# Design review: a minibinder against a Sinorhizobium dehydrogenase domain

The starting design was a 63-residue minibinder that laid a helix across a largely nonpolar face of its target and paired a strand with the edge of the target's sheet. The target was a 3-hydroxyacyl-CoA dehydrogenase NAD binding domain-containing protein from Sinorhizobium. All structures and binding effects described here, however plausible, were computed rather than measured.

Target sequence: MTDFGVVGAGHMGSGIACAFALAGFDVTLMDIDVDALAHAVDRVAVQIDEMIARGDAEPADKTAAIARVATTANLTDLGANDLIVETATEIEAVKHRIFAELTPHLKPQTILTSKTSSFSVTRMVSLGR

Starting binder: MEEEEKKEIIEILELIAKNARKLGIPDLRLEALWFPDEDYEIRFILEMDEDGNYRIRVIKEPR

Backbone model:
């Protein structure tokens, strides 16, 4: 697996994208709000600087990591990704709609992941695959 | 093939868990879903335990 997608460009989504980018993976960060995407790219740069200051990342890795973060406002652009992490909502019905829209565009082997406090992702996607 | 792909998924979730605290993600729960074939699904549940350590549970069930 080399290509990752993140749905939701909030604090959680930008942090996960940052982790993938620092590990050397290409990551696509998706949000319907283009201003949220712009803020998320700035947040990734800040997060990397904070990690460098703590000794958790190398200064030499920053430019390449930022370059690995792509953005899109279109959910279906995530069709080529190997694993997708959904962080956009805590509402089960909304998660179900996101996965229902994604699933027809995905490779059969794509791993679907959700940030959840209490929901089963299995119930949200099992009927669509 | 299933065992190798399962290990790869676990490694990706462990990457996220390893970096969660460093990235300001203090209490992360992820559930990943994989369909290795038409008959089965495999769920991977990343969550923090009562001691503050991340664990991954792997659950295989019929579809």
């Amino acid at each position: 697996m080399t290509d990752f997608g993140v749905v939701g460009a909030g604090h959680m989504g930008s942090g996960i994208a940052c982790a993938f980018a620092l590990a050397g993976f290409d990551v696509t960060l998706m949000d319907i709000d283009v201003d949220a995407l712009a803020h998320a790219v700035d947040r990734v740069a800040v997060q990397i600087d904070e990690m460098i200051a703590r000794g958790d990342a190398e200064p030499a890795d920053k430019t390449a990591a930022i370059a690995r973060v792509a953005t899109t406002a279109n959910l279906t652009d995530l069709g080529a990704n190997d694993l997708i992490v959904e962080t956009a909502t805590e509402i089960e019905a909304v998660k179900h709609r996101i996965f229902a829209e994604l699933t027809p565009h995905l490779k059969p082997q794509t791993i679907l992941t959700s940030k959840t406090s209490s929901f089963s992702v299995t119930r949200m996607v099992s009927l669509g695959r | 093939m299933e065992e190798e792909e399962k290990k790869e998924i676990i490694e990706i979730l462990e990457l996220i868990a390893k970096n969660a605290r460093k990235l300001g993600i203090p209490d992360l729960r992820l559930e990943a879903l994989w369909f290795p074939d038409e008959d089965y699904e495999i769920r991977f549940i990343l969550e923090m335990d009562e001691d503050g350590n991340y664990r991954i549970r792997v659950i295989k069930e019929p579809r």

On the binder's helix, I12, L15 and I16 gathered around target F20, while L23 reached target G15, Q47 and M51. A loop then crossed target M12 and led into the binder's first strand, where E31 and L33 made backbone hydrogen bonds with target S114 and L112. From the second strand, binder E41 and R43 reached target T122.

## Round 1: W34Q/R43D

Binder W34, in the first strand, rested on target I111, and R43 hydrogen-bonded to target T122. The predicted consequence of W34Q/R43D was weakened binding.

Q34 bonded to the backbone of target T110 and L112, but D43 found no stable partner, and the binder shifted, separating its E8 from target M1. Losing the broad tryptophan surface may have allowed the slip, although the substitutions were not tested separately.

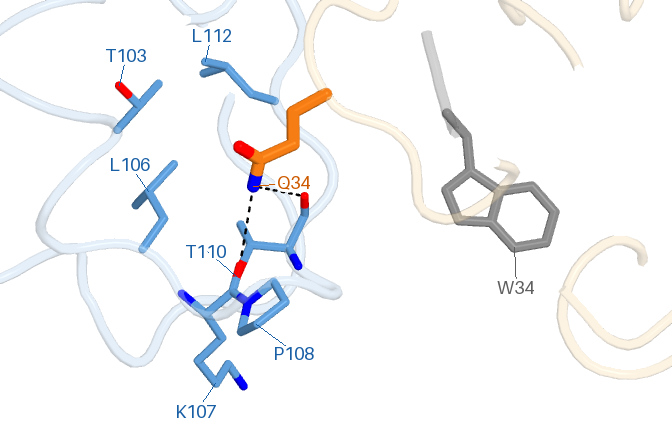
W34Q near target T110 and L112, with the old binder overlaid on the new pose, the old side chain gray, the new one orange and target residues blue. Throughout, dashed lines are the polar contacts of just the one model drawn; the text goes by what most predictions agree on, which may be fewer bonds.

## Round 2: R29I/E41P

Binder loop residue R29 lay against target T116 and S117 and shared a backbone hydrogen bond with T116; E41 bonded to target T122. With R29I/E41P, modelled target engagement was reduced relative to the running best.

I29 only grazed the target, and P41 made no lasting contact. Proline lacks the backbone NH used in sheet pairing, so a disturbed second strand was a plausible cause.

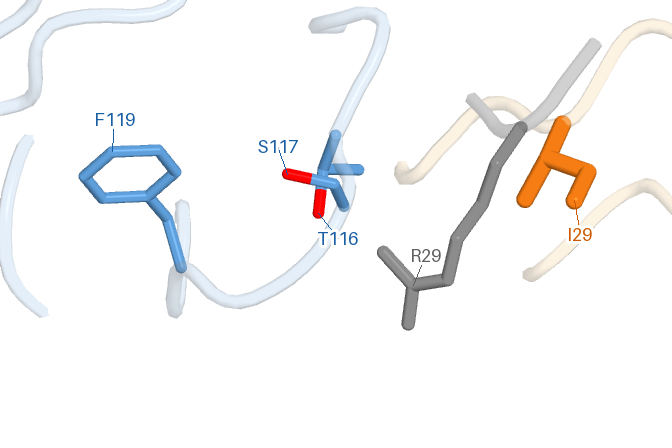
R29I beside target T116, S117 and F119.

## Round 3: L23V/E31M

Binder L23 sat at the helix's end against target G15, Q47 and M51. E31 touched target S120 and V121 and bonded to the V121 backbone. Relative to the running best, L23V/E31M weakened the predicted association.

V23 kept the leucine's partners and added target C18 and A19, whereas M31 retained only the backbone pairing with target S114. That pointed tentatively to the lost glutamate, whose hydrogen bonding methionine could not reproduce.

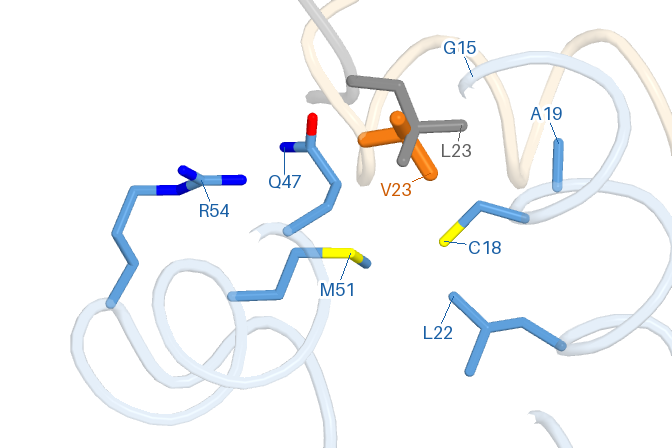
L23V among target G15, C18, A19, Q47 and M51.

## Round 4: I9M/I12W

On the binder's helix, I9 touched target I111, and I12 nestled among target F4, F20, F25 and L83. The binder with I9M/I12W was expected to bind far less avidly than the running best.

No reliable bound arrangement emerged. Tryptophan was probably too bulky for the space around position 12, though a contribution from M9 could not be excluded.

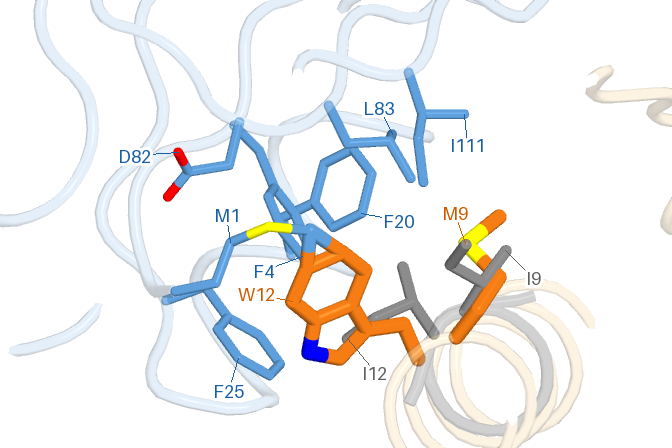
I12W and I9M with target F4, F20, F25, L83 and I111.

## Round 5: I9V/E31D

These substitutions shortened binder I9, next to target I111, and binder E31, next to target S120 and V121. The computed consequence was roughly preserved binding, and the starting design remained the running best.

V9 touched target M1 and I111. D31 kept the pairing with target S114 and contact with V121, but not the hydrogen bond to V121. Retaining a branched nonpolar group and an acid apparently sufficed.

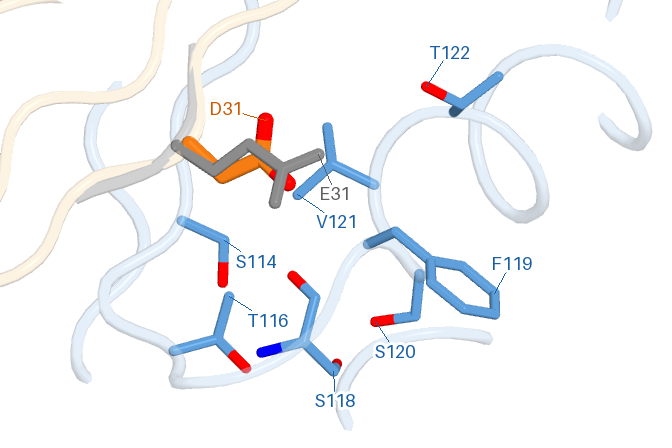
E31D near target S114, S120 and V121.

## Round 6: L15H/E31S

Binder L15 covered target F20, A23 and F25 from the helix, while E31 met target S120 and V121 from the strand. Predicted engagement after L15H/E31S fell far below that of the running best.

The binder could not be placed with confidence. A polar histidine may have suited the nonpolar patch poorly, and serine offered neither the reach nor the charge of glutamate.

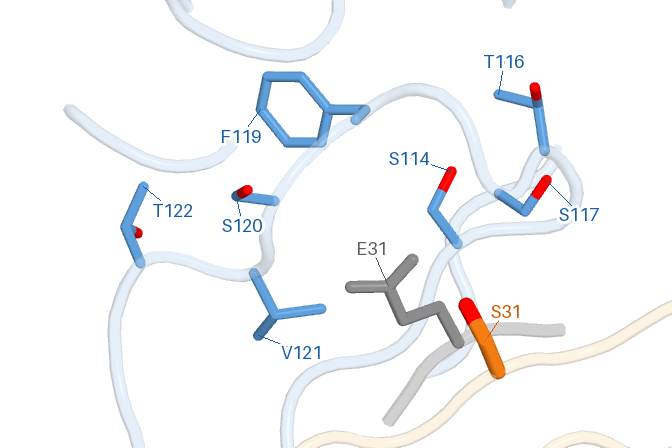
E31S with target S114, S120, V121 and T122.

## Round 7: I12V/F35Y

Binder I12 contacted target F4, F20, F25 and L83, and F35, just past the first strand, leaned on target V125 and R129. I12V/F35Y did not appreciably alter the modelled association and was not carried forward.

V12 still reached target F4, F20 and L83, while Y35 only brushed the phenylalanine's partners. Position 12 seemed to tolerate a slightly smaller side chain that stayed nonpolar.

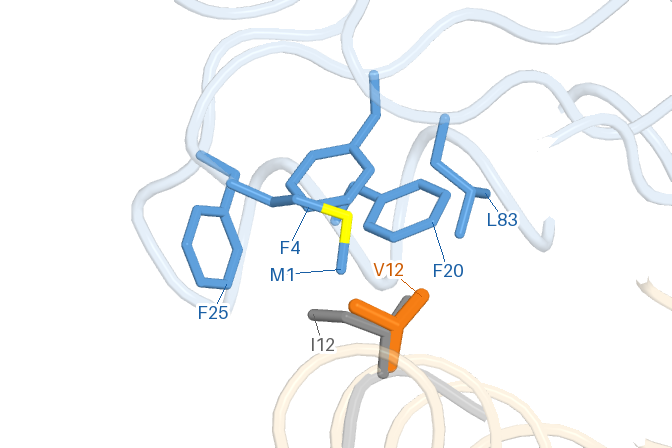
I12V among target F4, F20, F25 and L83.

## Round 8: E31F/L33F

Along the binder's first strand, E31 lay against target S120 and V121, and L33 against target T122 and V125. The binder with E31F/L33F was predicted to bind less avidly than the running best.

Both backbone pairings survived, and F31 touched target T116, but the earlier side-chain contacts disappeared. The rigid rings probably fitted this surface poorly, and strand pairing alone did not appear to compensate.

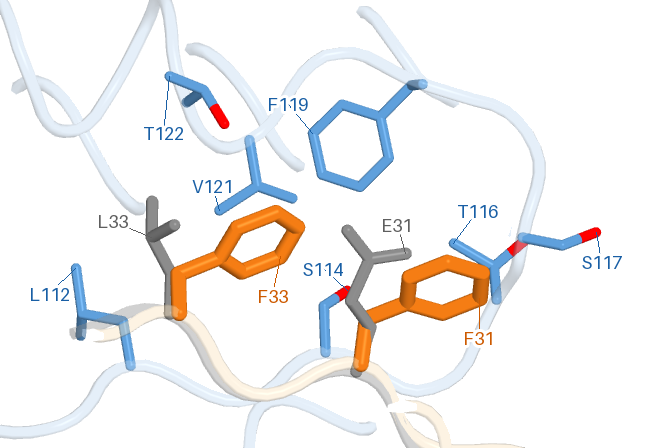
E31F and L33F alongside target L112, S114, T116, V121 and T122.

## Round 9: I16T/R63Q

Binder I16 met the target's own I16 and F20, and the binder's terminal R63 touched target R129 and bonded to its backbone. The predicted consequence of I16T/R63Q was greatly weakened binding.

T16 held only target F20, Q63 had no steady partner, and binder W34 left target I111. Placing a hydroxyl in the nonpolar core was a likely cost, though inseparable from the loss at the terminus.

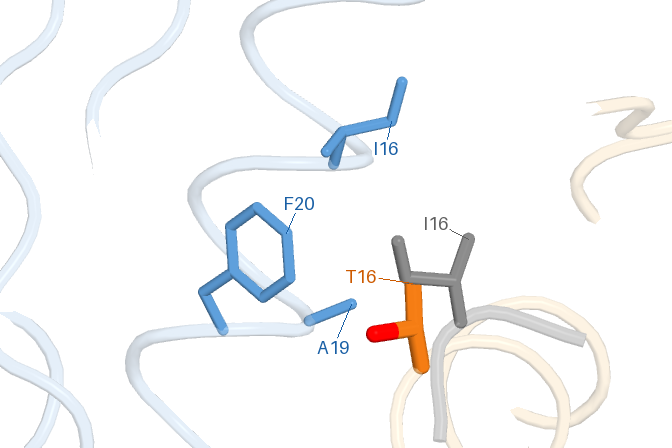
Binder I16T facing target I16, A19 and F20.

## Round 10: K22R/E31Q

Binder K22, late in the helix, touched target M51 and D56 and bonded through its backbone to target R54. E31 bonded to the target V121 backbone. With K22R/E31Q, computed engagement was lower than for the running best.

R22 kept similar partners, but Q31 retained only its pairing with target S114. Because glutamine is close to glutamate in size, the result suggested that the carboxylate mattered, without ruling out an effect of R22.

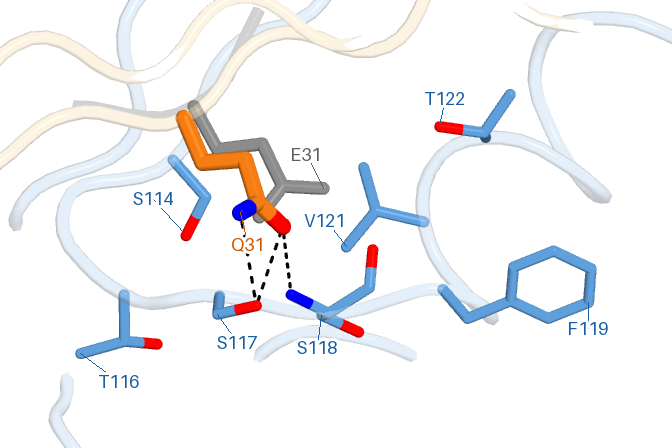
E31Q near target S114, T116 and V121.

## Round 11: R29Y/R43H

Binder R29 paired with the target T116 backbone and touched S117, while R43 bonded to target T122. Relative to the running best, R29Y/R43H left the predicted association about the same and was not adopted.

Y29 merely skimmed target S114 and K115, as H43 did target R123. Neither arginine therefore seemed essential, which cast more suspicion on W34Q and E41P in the earlier rounds.

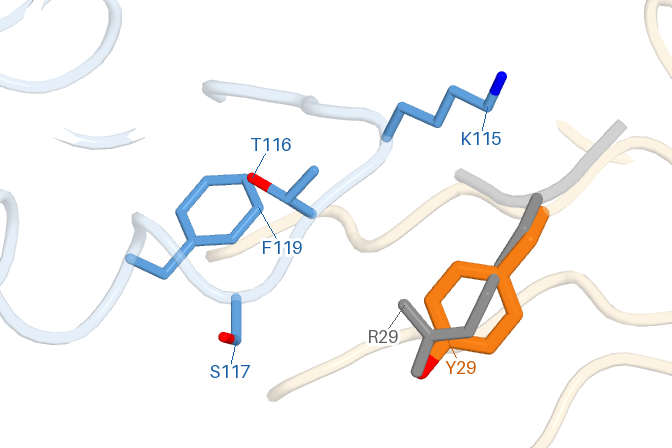
R29Y beside target K115, T116 and S117.

## Round 12: L33I/E41R

Binder L33 paired with target L112 and touched T122 and V125; E41, on the second strand, hydrogen-bonded to target T122. The binder with L33I/E41R was expected to bind more avidly, and it became the running best.

I33 kept the leucine's contacts, R41 lay against target T122 without the hydrogen bond, and binder F35 gained target S126. These small changes did not clearly explain the gain. Isoleucine's preference for strands may have helped, but neither substitution was isolated.

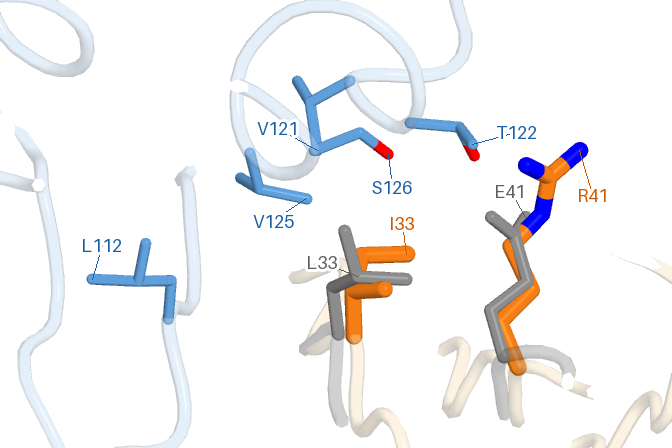
L33I and E41R with target L112, T122, V125 and S126.

## Round 13: G24H/P26N

In the loop after the helix, binder G24 made a backbone hydrogen bond to target H11, and P26 had no persistent target contact. The modelled consequence of adding G24H/P26N to the new running best was much weaker binding.

H24 lost that bond and only grazed target R54, while N26 stayed unengaged. Binder I12, L15 and I16 also lost contacts. Glycine's flexibility and proline's constraint may have shaped a turn that seated the helix.

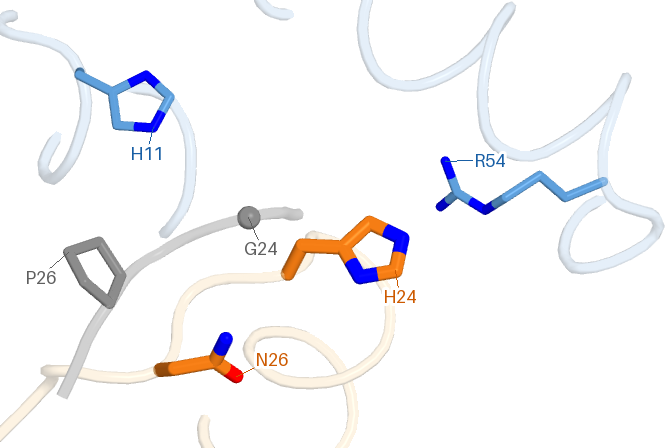
G24H and P26N with target H11 and R54.

## Round 14: I12T/E31F

Binder I12 occupied the patch formed by target F4, F20, F25 and L83, and E31 now hydrogen-bonded to target S120 as well as V121. I12T/E31F sharply reduced predicted engagement relative to the running best.

No dependable pose was found. Threonine resembles the tolerated valine in shape, so its polarity was a likely liability, perhaps compounded by removing the acid at position 31.

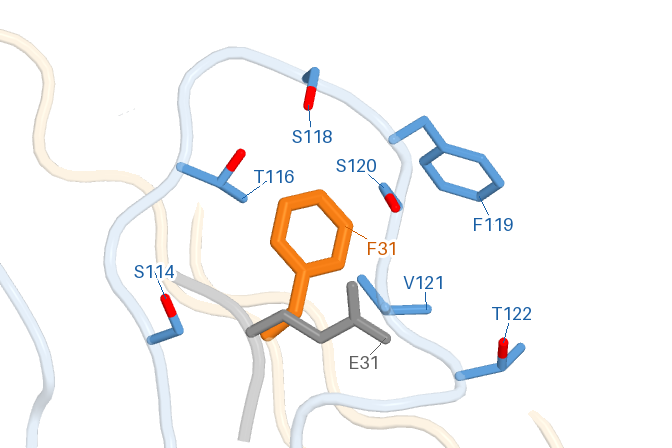
E31F near target S114, F119, S120 and V121.

## Round 15: A32G/F35L

Binder A32 touched target T113 from the first strand, and F35 rested on target S126 and R129. Relative to the running best, A32G/F35L weakened the computed association.

G32 scarcely reached the target, L35 kept only target R129, and the helix lost some of its packing. Glycine may have loosened the strand, while leucine offered less surface than the aromatic ring.

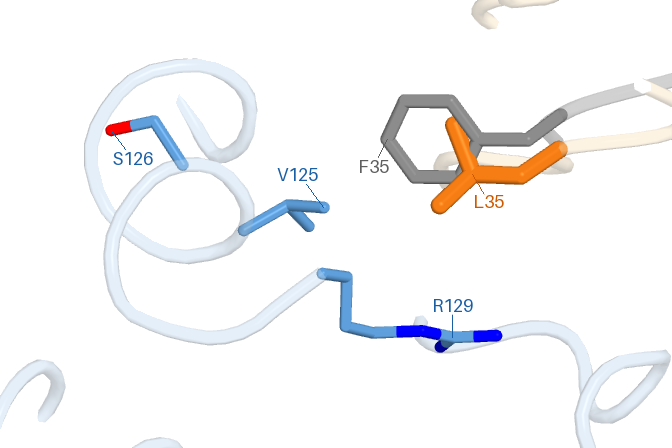
F35L beside target V125, S126 and R129.

## Round 16: E5F/L15I

Binder E5, early in the helix, made only glancing contact with target I111, and L15 covered target F20, A23 and F25. The binder with E5F/L15I was predicted to bind more avidly and became the running best, with I33 and R41 retained.

F5 settled against target M1 and I111, and I15 added target A19 to the leucine's partners. Elsewhere, binder L30 gained target V85, and binder I12 traded target F25 for M1. Extending the helix's nonpolar face was a plausible explanation, with each substitution's share unknown.

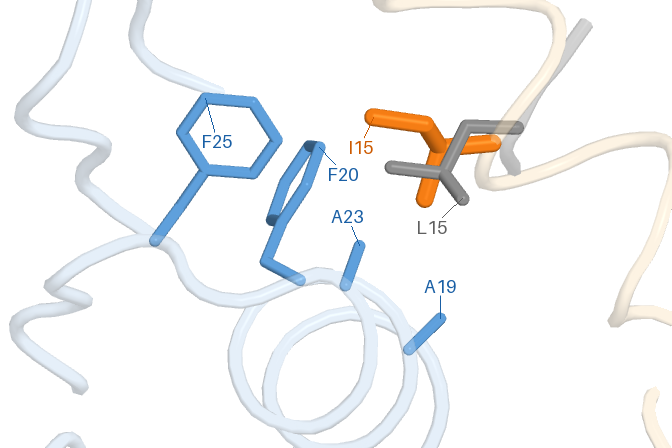
L15I among target A19, F20, A23 and F25.

## Round 17: I9T/L23D

Binder I9 touched target I111, and L23 now lay among target G15, C18, A19, Q47 and M51. The predicted consequence of I9T/L23D was a large loss of binding.

T9 still met target I111. D23 formed a salt bridge with target R54 but gave up the leucine's packing, and binder K22 and G24 lost their backbone bonds to target R54 and H11. The charge pair apparently could not replace a nonpolar anchor, though T9 may also have contributed.

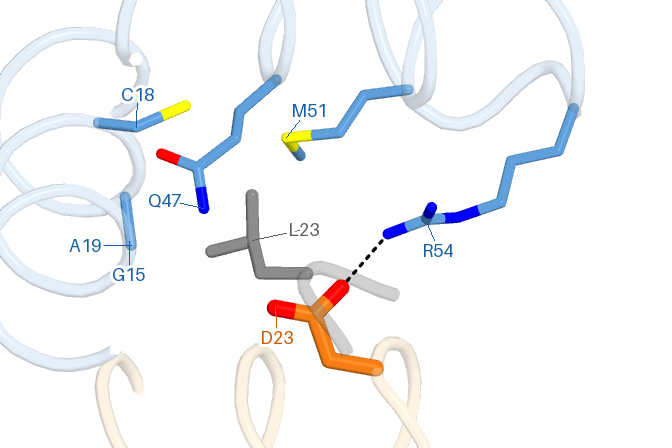
L23D with target G15, C18, A19, Q47, M51 and R54.

## Round 18: A20L/L30F

Binder A20, in the helix, had no regular target partner; L30, in the first strand, touched target V85, T113 and K115. With A20L/L30F, modelled engagement was reduced relative to the running best.

Both new side chains reached target M12 and I16, and F30 kept the leucine's contacts. However, binder L23, G24 and I25 lost contacts with target A19, H11 and G15, respectively. The added bulk may have lifted the helix end and loop.

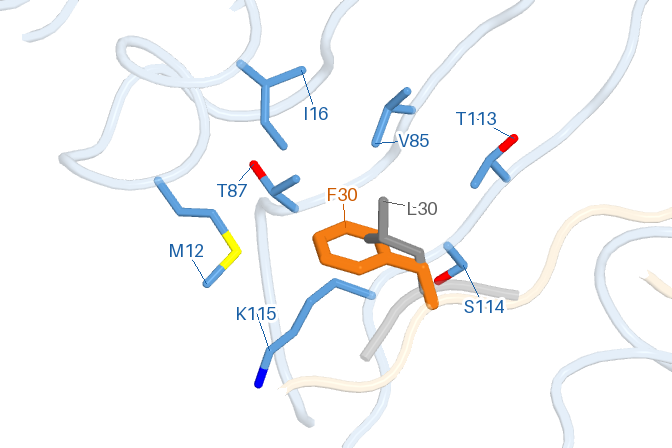
L30F among target M12, I16, V85, T113 and K115.

## Round 19: I12A/L30F

Binder I12 contacted target M1, F4, F20 and L83, while L30 lay on target V85, T113 and K115. The binder with I12A/L30F was expected to bind less avidly than the running best.

A12 reached only target F4. F30 again added target M12 and I16, and contacts at the helix end again suffered, here at binder K22 and L23. The recurrence suggested crowding by F30, while alanine probably underfilled its site.

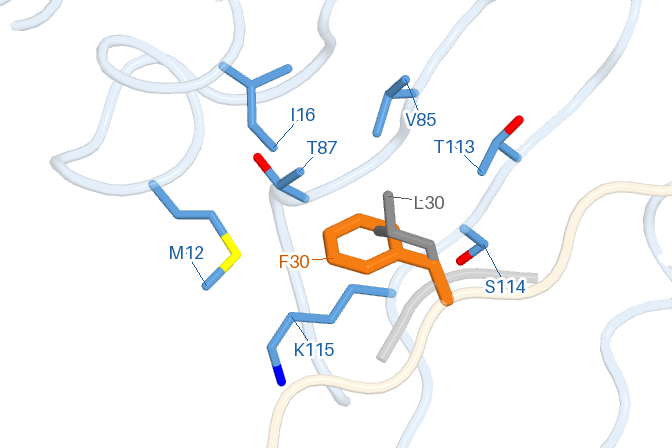
L30F with target M12, I16, V85, T87 and T113.

## The resulting design: E5F/L15I/L33I/E41R

The best design overall came from round 16 and included the substitutions from round 12. It was predicted to bind far better than the start, with a confidently modelled interface.

Final binder: MEEEFKKEIIEILEIIAKNARKLGIPDLRLEAIWFPDEDYRIRFILEMDEDGNYRIRVIKEPR

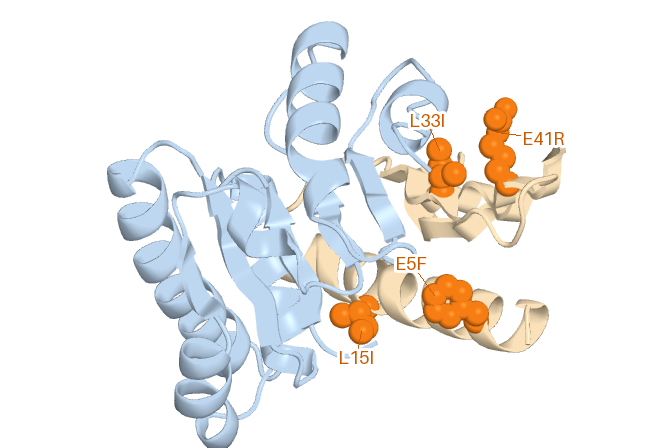
The whole final complex, with the target pale blue, the binder pale orange and side chains that differ from the start as orange spheres.

## What the predictions favored

The predictions favored a continuous nonpolar face on the binder's helix: F5 and I9 toward target I111, I12, I15 and I16 around target F20, and L23 near target M51. Position 12 suited a medium branched side chain, isoleucine or valine; designs with tryptophan, alanine or threonine there fared worse. Every design that put a polar or charged residue at binder position 12, 15, 16 or 23 suffered a large predicted loss.

Along the binder's first strand, the favored arrangement combined backbone pairing to target L112 and S114 with leucine at 30, an acid at 31, alanine at 32 and isoleucine at 33, followed by aromatic residues at 34 and 35. Arginine at binder position 41 accompanied a gain, while positions 29 and 43 showed some latitude.

The predictions argued against replacing the binder's G24 and P26 together, introducing glycine or proline into its strands, or placing phenylalanine at 30, 31 or 33. Because substitutions came in pairs, these preferences for individual positions remained inferences. New contacts appeared most useful when the helix, loop and strand all stayed seated on the target.